Designing a minibinder against a DUF4363 family protein

The target, a DUF4363 family protein from Ammoniphilus sp. CFH 90114, or possibly one domain of it: MLLVSCVNPFKVPMTEQQDIKSWILKAEKEISKDNWREAQKIGNELSDGWGSIRKRISLNASSDEMTQMDIAIEQFKVYVKEEDKTVALAEVERLKQLWQTLASL

The starting design, a minibinder of 74 residues: ESPAERRRRLAAAVVRAVADVQGYDADFQVRDFERSLPALFEEDPDPTLSELTLAFFRRQFREGRLVRREAAAA

The site is mostly helical. At its middle, target I71, V78 and Y79 offer nonpolar surface among the polar E74 and Q75. Acidic target residues lie at both ends, with D64 and D70 toward one, and E82 and the loop residue D84 at the other. The binder meets this surface with its first and third helices.

All structures and outcomes here are computed predictions, and none was measured in an experiment. Each mutant carries one or more swaps in the binder and is compared with the working design, the best one so far.

What does L49F, in the third helix, do to the starting design?

Result: The mutant ranks far lower, so L49 stays. The leucine rests against target Q75 and Y79, while phenylalanine keeps only Y79. A bulky, rigid ring probably fits this spot poorly, even beside another aromatic residue.

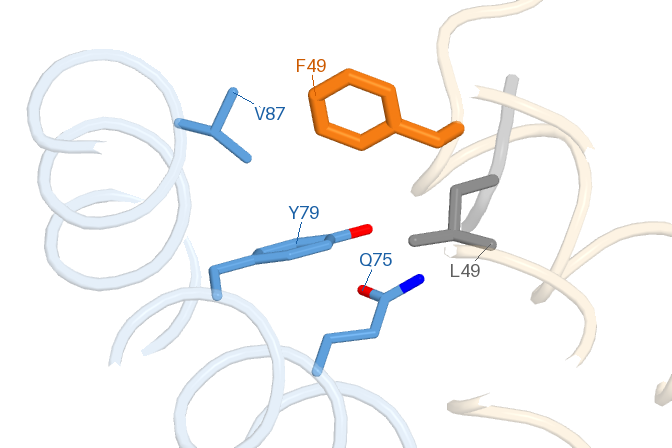
L49F beside target Q75, Y79 and V87, with the old side chain gray, the new one orange and target residues blue. The close-ups each come from a single predicted structure, whose polar contacts are dashed; the text follows the consensus of the predictions, so the two can differ.

How does L54A fare, farther along the same helix?

Result: It is predicted to be very harmful and is dropped. Binder L54 lies against target Q68 and I71, and with alanine the binder cannot be placed reliably. A lone methyl group likely falls short of the surface that leucine covers.

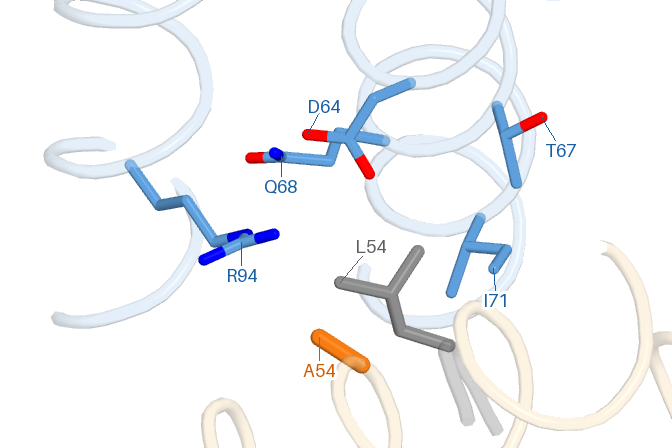
L54A with target T67, Q68 and I71.

What happens with L10N, which puts a polar amide in the first helix?

Result: The swap is predicted to be harmless but brings no gain, and L10 remains. Leucine touches target V78 and E82; asparagine still touches V78 and hydrogen bonds to E82. Other contacts shift, with binder V14 trading target V78 for E74 and binder F57 losing target I71, so gains and losses may cancel.

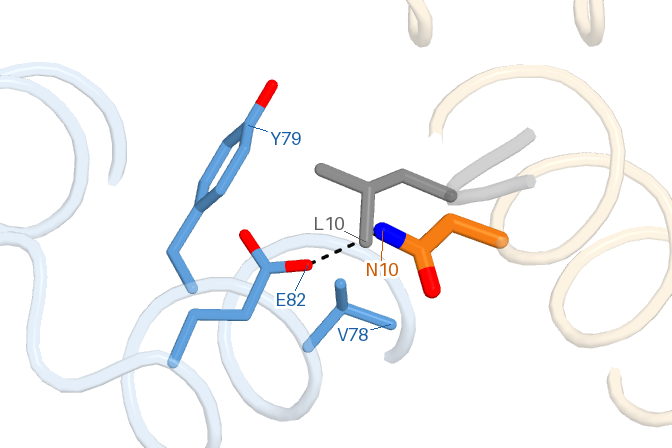
L10N with target V78, Y79 and E82.

What about R9K, one positive side chain for another in the first helix?

Result: It ranks far lower, and R9 is retained. The arginine forms a salt bridge with target E82, whereas lysine finds no lasting partner. Charge alone seems insufficient here, perhaps because the bridge needs arginine's longer reach and broad hydrogen-bonding tip.

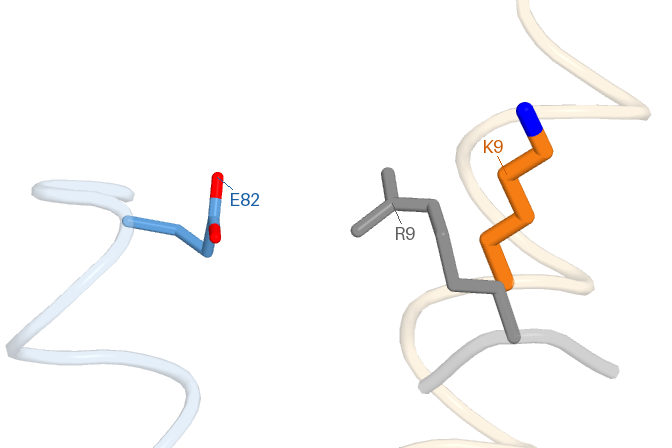
R9K with target E82.

How does V18L, later in the first helix, compare?

Result: The rank is essentially unchanged, and V18 stays. Valine contacts target I71 and E74, while the longer leucine contacts D70 and E74. This looks like an even exchange at a position with room for different aliphatic shapes.

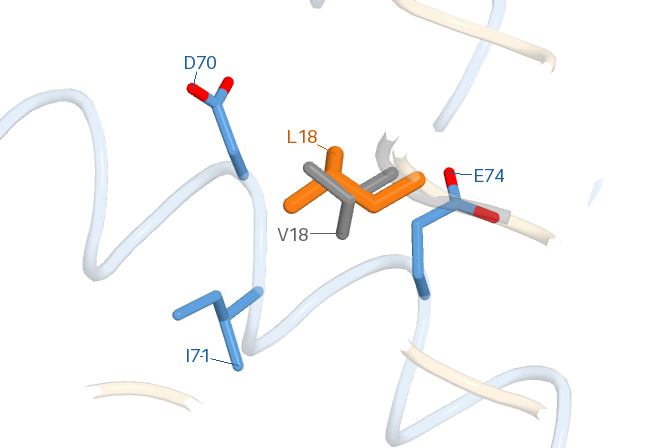
V18L with target D70, I71 and E74.

What follows from V14M/Q22H/L54T, which alters both contact helices?

Result: Together the swaps are predicted to be very harmful, and none is kept. In the working design, binder V14 meets target Q75 and V78, binder Q22 hydrogen bonds to target R54 and D70, and binder L54 covers target Q68 and I71. The mutant has no dependable placement. A longer chain at 14, altered hydrogen bonding at 22 or less nonpolar surface at 54 could each contribute, but their effects cannot be separated.

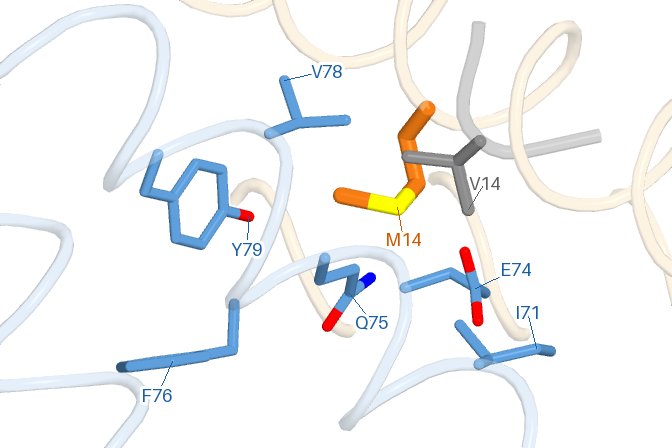
V14M with target I71, E74, Q75 and V78.

What is the effect of R9G, which removes a first-helix side chain?

Result: This mutant ranks far lower and is set aside. The salt bridge to target E82 disappears, and glycine makes no stable contact in its place. Glycine may also loosen the helix, but the lost bridge is what it shares with lysine and is the simpler explanation.

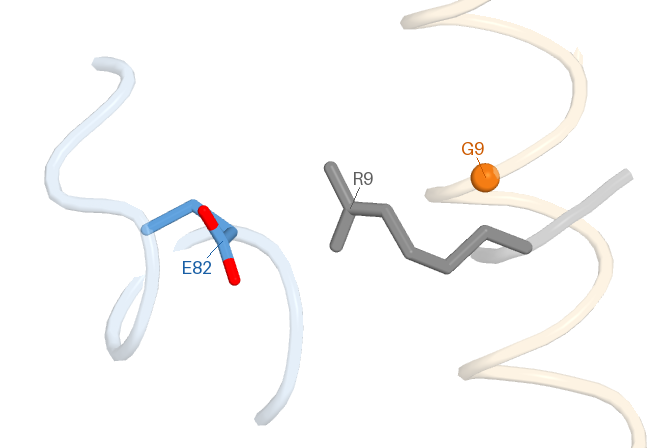
R9G with target E82.

How does R6E, a charge reversal one turn earlier, turn out?

Result: The reversal is predicted to be strongly harmful, so R6 stays. Arginine pairs with target E82 and D84, while glutamate holds on to neither. It probably adds repulsion at this acidic end as well as removing attraction.

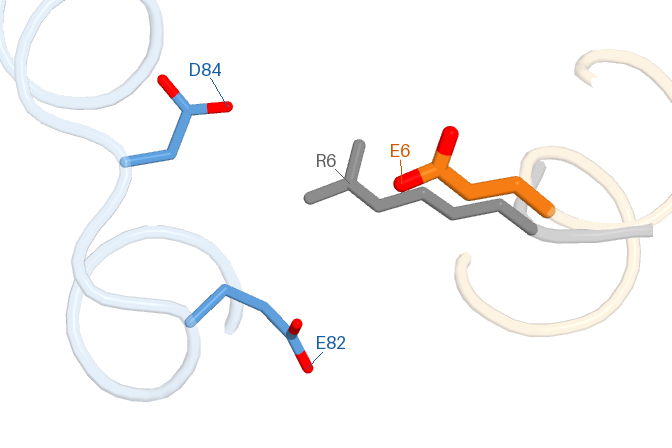
R6E with target E82 and D84.

What does L49D, a short acidic residue in the third helix, do?

Result: It ranks higher and becomes the working design. Leucine's packing against target Q75 and Y79 gives way to a hydrogen bond from aspartate to Y79. Binder V14 also picks up target E74, while binder S50 loses its hydrogen bond to target Q75. Both aspartate and phenylalanine give up Q75, so their opposite outcomes suggest that a compact polar partner suits the tyrosine better than a large ring does.

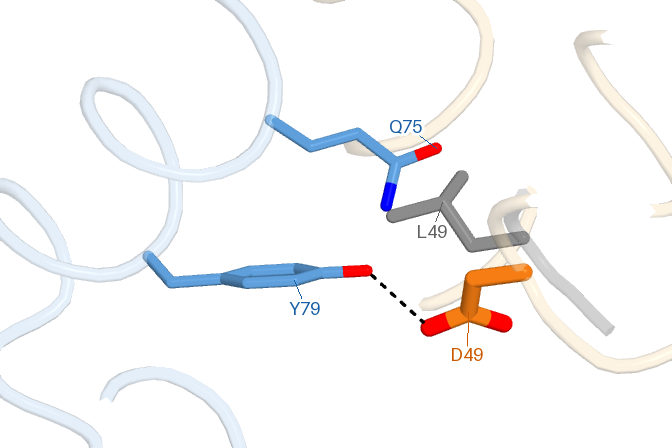
L49D with target Q75 and Y79.

With D49 in place, how does V14L fare in the middle of the first helix?

Result: It is predicted to be very harmful, and V14 stays. Valine nestles against target E74, Q75 and V78. Leucine keeps the first two but loses V78, as does binder L10. Although binder Q22 gains hydrogen bonds to target T67 and D70, the larger residue at 14 may prop this part of the helix away from the target.

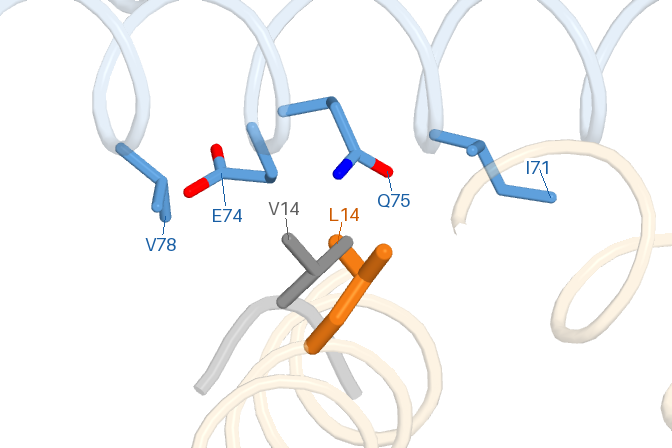
V14L with target I71, E74, Q75 and V78.

What comes of T53I in the third helix?

Result: The swap is predicted to be helpful and joins D49 in the working design. Threonine touches target I71, while isoleucine reaches both I71 and Q75, and binder Q22 gains hydrogen bonds to target T67 and D70. Isoleucine keeps threonine's branched shape but replaces its hydroxyl with hydrocarbon, which plausibly suits the nonpolar surface of I71.

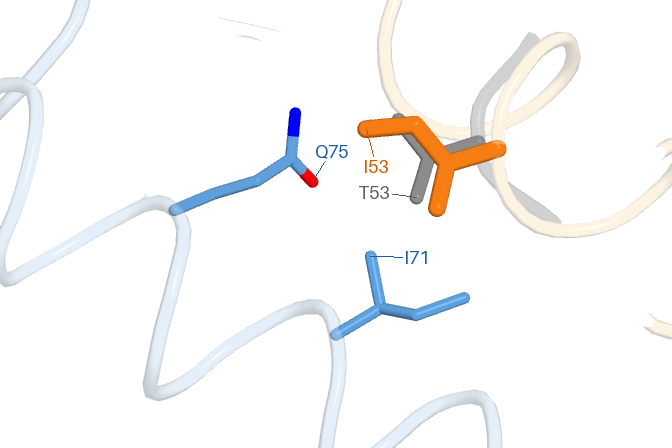
T53I with target I71 and Q75.

Where does A17G/V18I/I53R, spread over both helices, rank?

Result: It ranks far lower and is discarded. Beforehand, binder A17 touches target E74, binder V18 touches target D70, I71 and E74, and binder I53 covers target I71 and Q75. The mutant sits differently, with G17 and I18 making no persistent contact and R53 only grazing target I71 and Q75. A flexible glycine in a helix or a charge over nonpolar surface could be responsible, though no swap is tested alone.

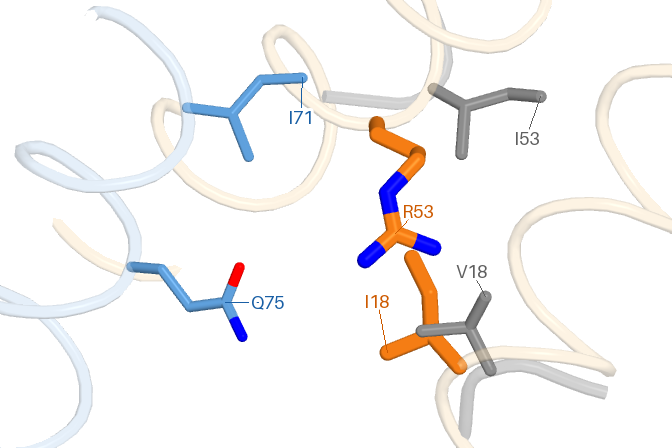
V18I/I53R with target I71 and Q75, the old binder overlaid on the new pose.

What does A13L do in the first helix?

Result: It is predicted to be highly harmful, so A13 remains. Alanine only brushes target V78, and with leucine the binder's position becomes uncertain. Contacts therefore cannot show the cause, but there may be too little room for a larger side chain.

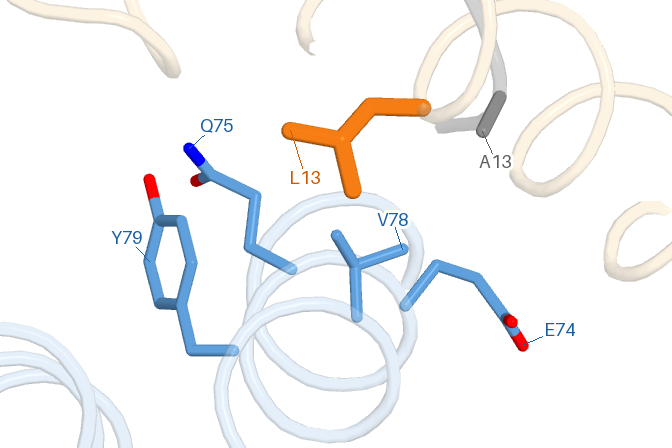
A13L overlaid on the earlier design's pose, with target E74, Q75, V78 and Y79.

How does L10R/V18I/F61R, with swaps in both helices, compare?

Result: The mutant ranks higher, and all three swaps enter the working design. Binder R10 keeps leucine's packing against target V78 and E82, adds Y79, and forms salt bridges with E82 and D84. Binder R6 loses its bridges to those same acids, and binder V14 loses target V78. Binder I18 retains valine's contacts with target D70, I71 and E74.

At the other end, binder F61 has no stable contact by this stage, whereas R61 lies against target S63, pairs with D64 and hydrogen bonds to T67. Matching both acidic ends with arginine is a plausible source of the gain, but the credit belongs to the combination.

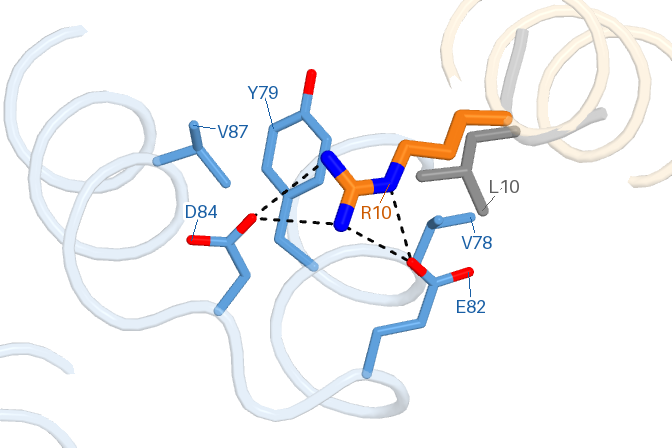
L10R with target V78, Y79, E82 and D84.

What happens with S50N in the third helix?

Result: It is predicted to be harmless, with no clear benefit, and S50 stays. Serine skims target I71, Q75 and R94, while asparagine settles against R94. That firmer contact appears to add little, perhaps because it brings no hydrogen bond.

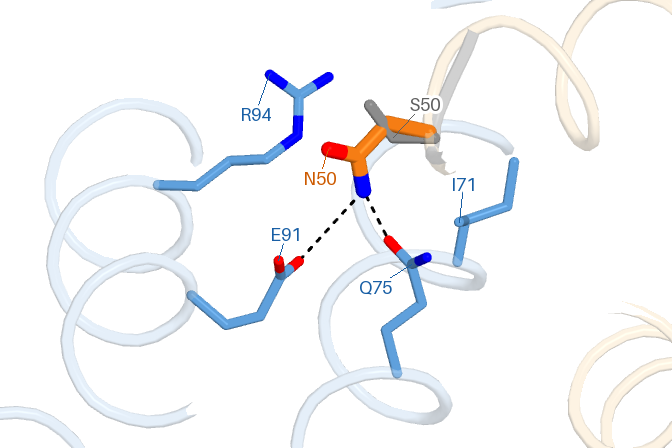
S50N with target I71, Q75, E91 and R94.

What is the effect of R10K in the first helix?

Result: The mutant ranks lower, so R10 is kept. Lysine preserves the packing against target V78 and E82 and the salt bridge to E82, but loses Y79 and D84. Arginine's flat, forked tip seems better able to span both acids while lying against the tyrosine.

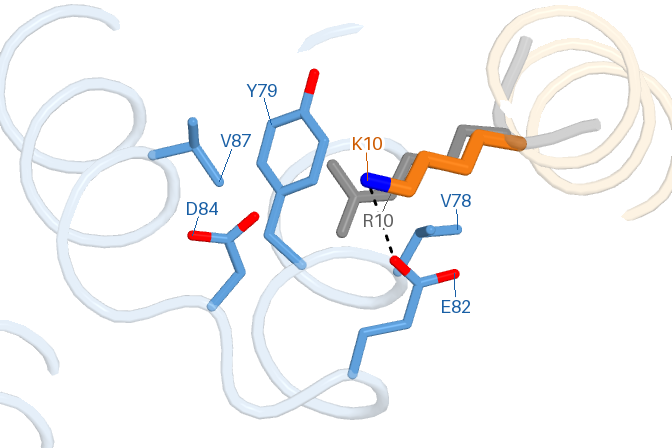
R10K with target V78, Y79, E82 and D84.

The best design overall carries L10R/V18I/L49D/T53I/F61R, ranks far higher than the start and has a confidently predicted interface: ESPAERRRRRAAAVVRAIADVQGYDADFQVRDFERSLPALFEEDPDPTDSELILAFFRRQRREGRLVRREAAAA

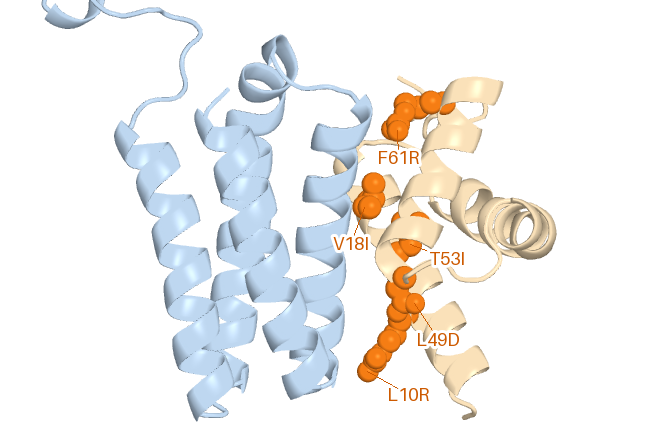
The final complex, with the target pale blue, the binder pale orange and side chains that differ from the start as orange spheres.

Against this target, the predictions favor a closely fitted nonpolar center with arginines at both ends. Binder R9 and R10 engage target E82, with R10 also reaching D84, and lysine is a poorer substitute at either position. At the opposite end, binder R58 and R61 pair with target D64.

Between them, the predictions favor small side chains at binder A13, V14 and A17, a branched aliphatic one at 18, and the larger I53 and L54, on and around target I71, E74 and Q75. Binder F57 rests on target T67, and binder Q22 hydrogen bonds to target D70. Aspartate is the best residue tried at binder position 49, although its hydrogen bond to target Y79 is not among the final design's steady contacts.

The changes to avoid, by these predictions, are extra bulk at binder positions 13, 14 and 49, trimming binder L54 to alanine, giving up binder R9, and placing an acid opposite target E82 and D84.